Designing a minibinder against the ribosomal silencing factor RsfS

The target is RsfS from Tissierellia, possibly a single domain of the protein: MNKLDIILKVLDDRKAEDVNVLELKDSSIADTFVIATGTSVIQTKALADYIEEELDKNGFSLLSKEGLREGEWILMDADDIIIHIFTQRQREFYGIDDLWEE

The starting binder has 68 residues: EERRLRRELRRLLKRLVRIANAQFARRDPEGPPPPSPFDPAVARSMMRALLSPDGPVSARLVAEFLAQ

The site spans a target loop (D26 to A30), strands carrying F33, E66, W73, L75, D77 and I82, and a helical stretch including F93, Y94 and L99. The binder's first helix runs from the loop across the strands, while its second lies against target Y94, L99 and L24. All structures and changes in binding here are computed, not measured.

Each round alters the current lead, the best design so far. Replacements always refer to the binder.

Round 1. What does R10->I + V17->T do in the first helix?

Result: Predicted affinity is about the same, and the starting design stays. Binder R10 forms salt bridges with target D77 and D79 and hydrogen bonds to the backbone of I29 and D79. Isoleucine keeps only nonpolar contact, with target I29 and I82, while T17 loses valine's contact with target L75. Binder R6, however, picks up D77 and the I29 backbone, which may compensate.

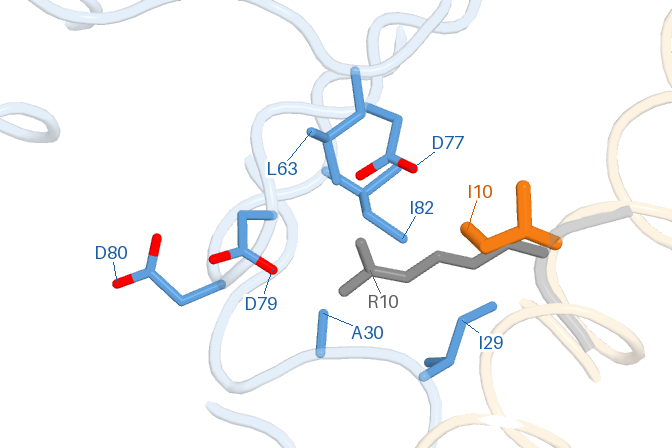
R10->I near target I29, D77, D79 and I82, with the old side chain gray, the new one orange and target residues blue. Dashes in these pictures mark polar contacts in a single prediction; the text goes by what most predictions agree on, which may be fewer bonds.

Round 2. How does F24->Q, late in the first helix, fare?

Result: The modelled interface holds roughly steady, and the lead stands. The phenylalanine rests against target E72, R89 and Q90, whereas glutamine reaches only Q90. The ring appears to contribute little on this polar patch.

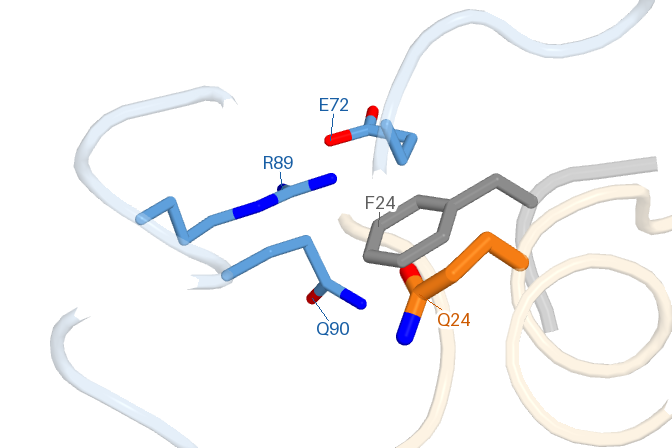
F24->Q with target E72, R89 and Q90.

Round 3. What follows from R10->M alone?

Result: Predicted affinity decreases sharply, and the replacement is dropped. The binder can no longer be placed reliably on the target. Methionine is long and flexible but uncharged, so losing the salt bridges to target D77 and D79 is a plausible cause. Why binder R6 does not make up for it, as it seems to in round 1, is unclear.

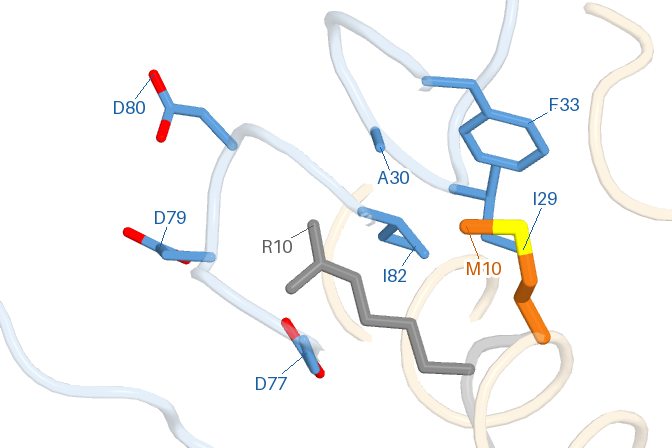
R10->M, overlaid on the earlier design's pose, near target I29, D77, D79 and I82.

Round 4. What about F24->H?

Result: There is no real change in predicted affinity, so the lead stays. Histidine touches target E72 and hydrogen bonds to Q90, but gives up R89. Elsewhere, binder R6 gains a salt bridge to target D31, and binder S36 loses its hydrogen bond to target Y94. Position 24 again seems tolerant of a polar side chain.

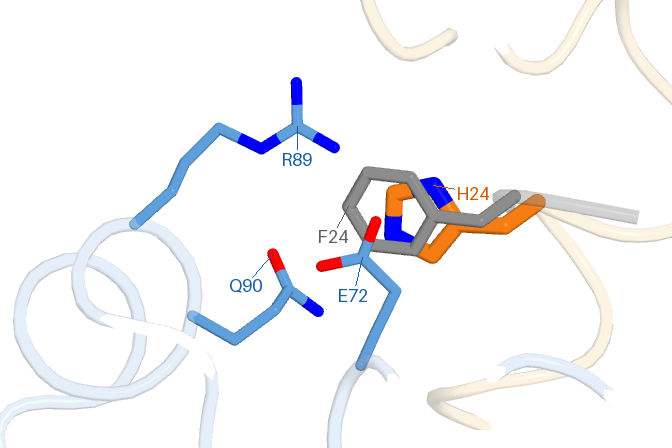
F24->H with target E72, R89 and Q90.

Round 5. What is the effect of R10->Y?

Result: The modelled interface deteriorates severely, and the arginine stays. No trustworthy binding arrangement emerges. Tyrosine can donate a hydrogen bond, but its bulky, neutral ring is probably a poor substitute for a positive charge beside target D77 and D79.

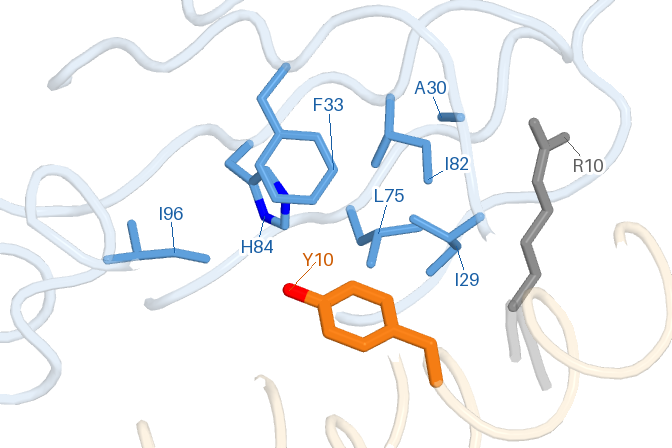
R10->Y near target I29, F33, L75 and I82.

Round 6. What happens with F38->M, in the loop between the helices?

Result: Predicted affinity increases, and this variant becomes the current lead. Both phenylalanine and methionine only graze target F93 and Y94. Nearby, binder P37 takes over the contact with F93 from binder S36, which also loses its hydrogen bond to Y94. The loop may settle differently, but the contacts do not explain the gain.

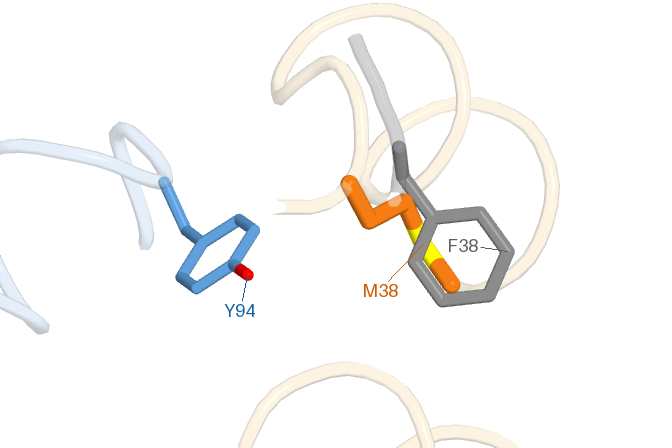
F38->M beside target Y94.

Round 7. How does the first helix take N21->H?

Result: The modelled interface deteriorates, so N21 is retained. Like asparagine, histidine touches target E70 and hydrogen bonds to the W73 backbone, and it adds contact with G67 and W73. Yet binder V17 and R18 no longer nestle against target E66, and binder F24 leaves target R89. The larger ring may displace its neighbours, at a cost that a new salt bridge from binder K14 to target D77 does not cover.

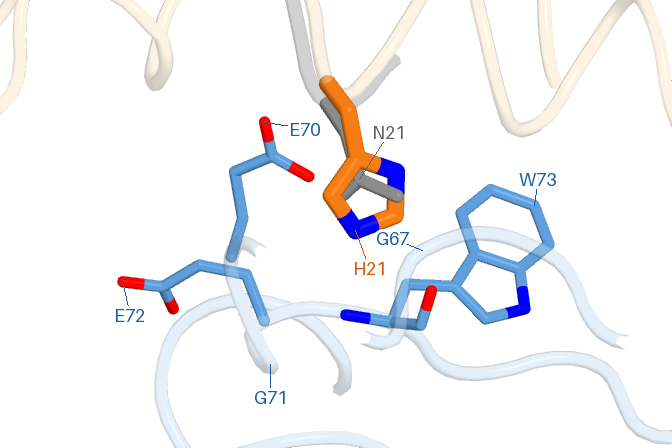
N21->H with target G67, E70 and W73.

Round 8. What comes of K14->R + L51->I, one in each helix?

Result: The modelled interface improves, and both replacements join F38->M in the lead. R14 keeps lysine's hydrogen bond to target S64 and its contact with E66, while leaning on S64 instead of L75. I51 keeps leucine's hydrophobic neighbours, target L24, F33 and L99, and the backbone hydrogen bond to S27, but loses W100 in this model. Each preserves the chemistry of its position. A subtly better fit is possible, though neither can be credited separately.

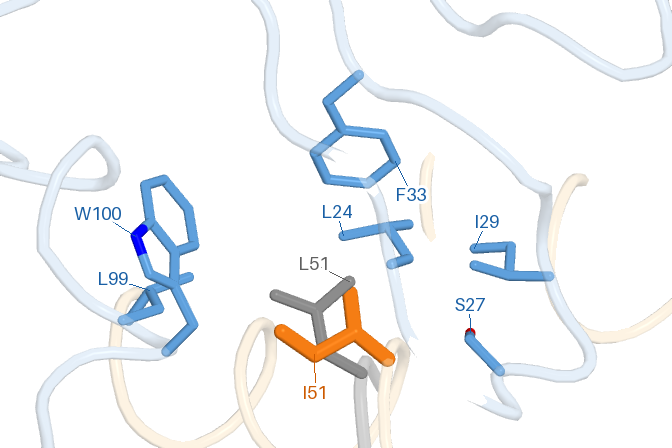
L51->I among target L24, S27, F33, L99 and W100.

Round 9. What does R6->H + L13->Q do in the first helix?

Result: A large decrease in predicted affinity rules the pair out. H6 adds hydrogen bonds to the backbone of target S28 and I29. Q13 hydrogen bonds to target H84, but retains only I29 and L75 from leucine's hydrophobic patch, losing I82. Binder R14 also loses its hydrogen bond to target S64. Burying a polar amide among nonpolar side chains may cost more than the new bonds return, although H6 could share responsibility.

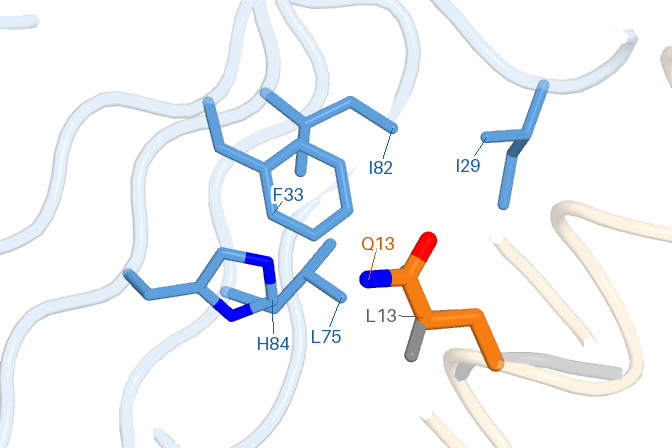
L13->Q among target I29, L75, I82 and H84.

Round 10. How does R26->N + P40->I, in the loop and second helix, turn out?

Result: Predicted affinity decreases, and neither is kept. Position 26 has no lasting contact with the target before or after. I40 meets target F93 and Y94 just as proline does, but binder P37 loses F93 and binder I51 loses target L99. Proline's rigidity may help shape the start of this helix, though the pair leaves that unproven.

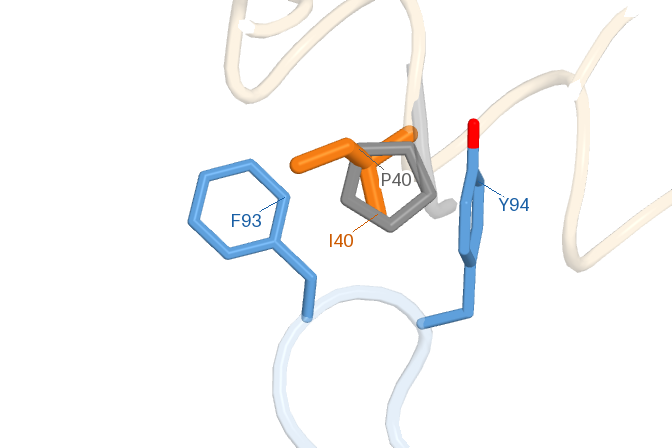
P40->I with target F93 and Y94.

Round 11. And P37->A, in the loop?

Result: The modelled interface deteriorates, leaving the lead as it is. Alanine still touches target F93. Binder F24 shifts from target E70 toward F93, and binder I51 loses target L99. Proline probably offers the aromatic ring more surface and holds the loop more firmly.

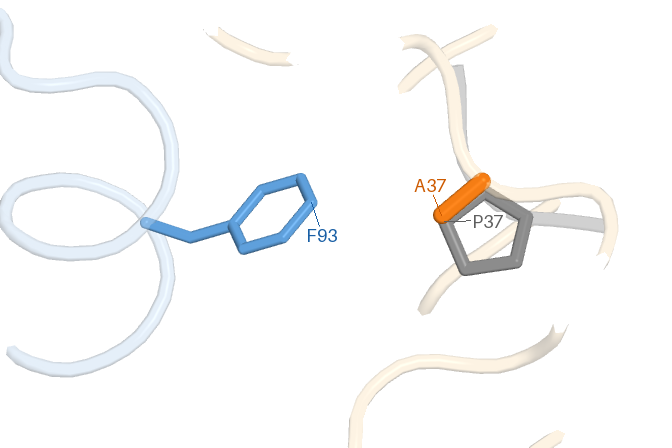
P37->A beside target F93.

Round 12. What does R10->Y do now that the lead carries M38, R14 and I51?

Result: Predicted affinity again decreases steeply, and R10 remains. The lead's arginine still pairs with target D77 and D79, whereas the tyrosine variant yields no dependable model of the complex. The intervening replacements do not appear to make this ring any more acceptable.

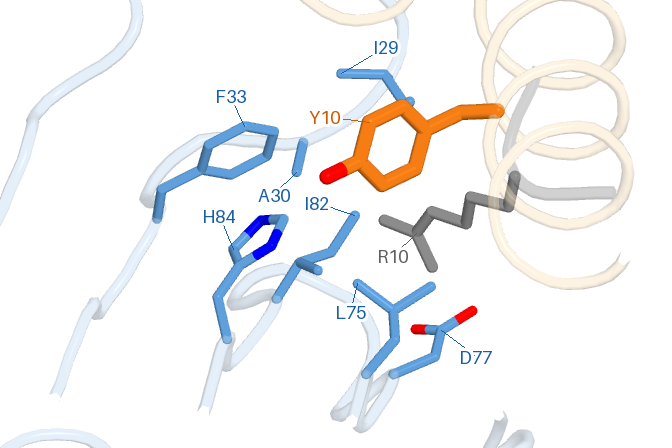
R10->Y, superimposed on the earlier design's pose, near target I29, L75, D77 and I82.

Round 13. What is the outcome of A25->K, just past the first helix?

Result: The modelled interface is essentially unchanged, and the lead stands. Alanine only brushes target E70, and lysine forms no persistent contact. An acidic neighbour seems to offer little unless the added charge actually engages it.

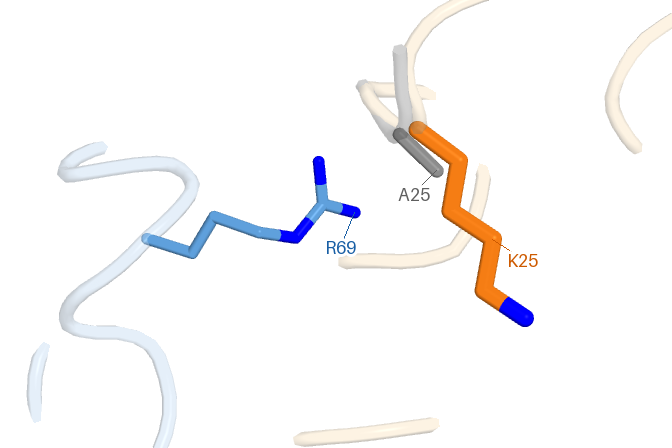
A25->K near target R69.

Round 14. How does R44->L fare in the second helix?

Result: Predicted affinity stays about level, so it is not adopted. Arginine hydrogen bonds to the backbone of target Y94 and lies along Y94, G95 and L99. Leucine sits against target D98 and L99, while binder R48 gains a hydrogen bond to the D98 backbone. These exchanges may roughly cancel.

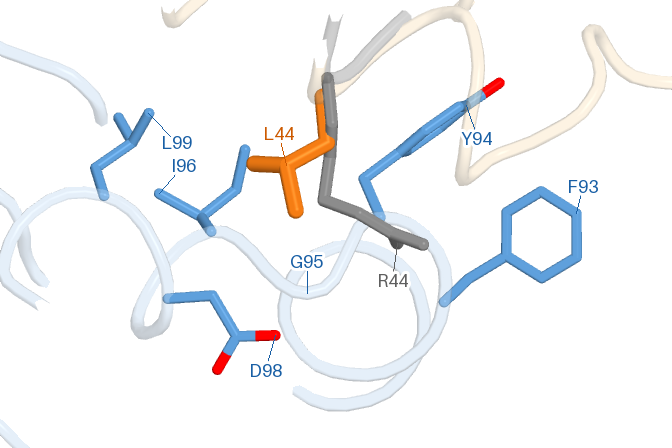
R44->L with target Y94, G95, D98 and L99.

Round 15. What about R6->Q + L13->Q?

Result: The modelled interface deteriorates greatly, and the pair is discarded. Q6 touches target I29, as arginine does. Q13 again trades contact with target I82 for a hydrogen bond to H84. The replacement shared with round 9 points to a polar residue on a hydrophobic patch as the likely problem, but both variants also remove binder R6.

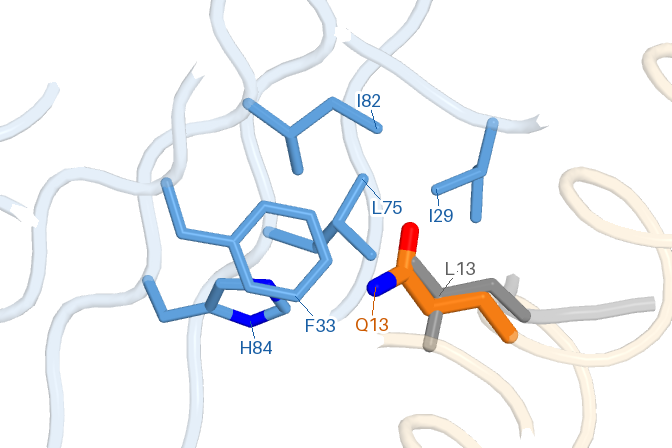
L13->Q with target I29, L75, I82 and H84.

Round 16. What follows from R48->N in the second helix?

Result: Predicted affinity increases, and the variant becomes the lead. Arginine's salt bridge to target E102 gives way to asparagine's contact with L99. Binder L13 gains target H84, while binder I51 loses target L99. A salt bridge to the flexible end of a chain may be worth little, and a shorter side chain may fit more easily, but the contacts do not settle the cause.

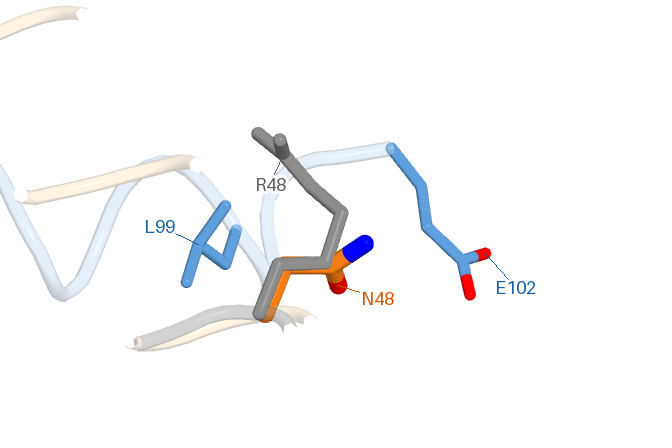
R48->N with target L99 and E102.

The best design overall carries K14->R + F38->M + R48->N + L51->I, with a large increase in predicted affinity over the start and a confidently modelled interface: EERRLRRELRRLLRRLVRIANAQFARRDPEGPPPPSPMDPAVARSMMNALISPDGPVSARLVAEFLAQ

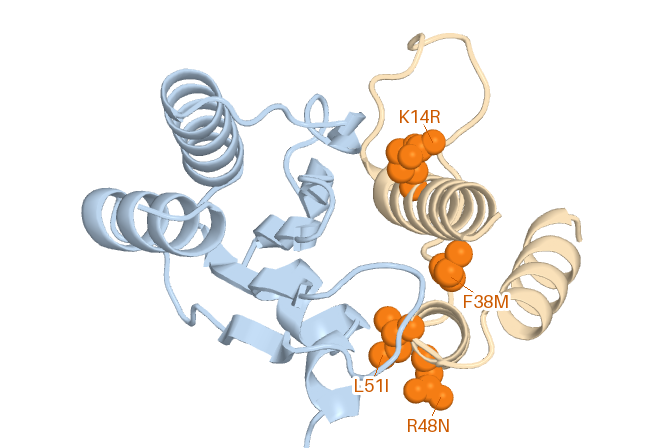
The final complex, with the target pale blue, the binder pale orange and side chains that differ from the start as orange spheres.

What does this target want from a binder? Along the first helix, the predictions favor arginine at position 10, facing target D77 and D79, and leucine at 13, on target I29, L75 and I82. Asparagine suits position 21, where it bonds to the target W73 backbone. Binder R14 and R18 supply polar contacts with target S64 and E66, although R14 was introduced only alongside I51 and R18 was never varied.

In the loop and second helix, the predictions favor proline at 37 against target F93, methionine at 38, asparagine at 48 beside target L99 and, less certainly, proline at 40. Binder M47, also never varied, and I51 provide hydrophobic cover for target F33 and its neighbours. Positions 24, 25 and 44 tolerate the replacements tried without benefiting.

The predictions argue against methionine or tyrosine at 10, histidine at 21, alanine at 37, and glutamine at 13 combined with the loss of R6. Extra hydrogen bonds alone are a poor guide here, since some of the largest predicted losses come with new ones.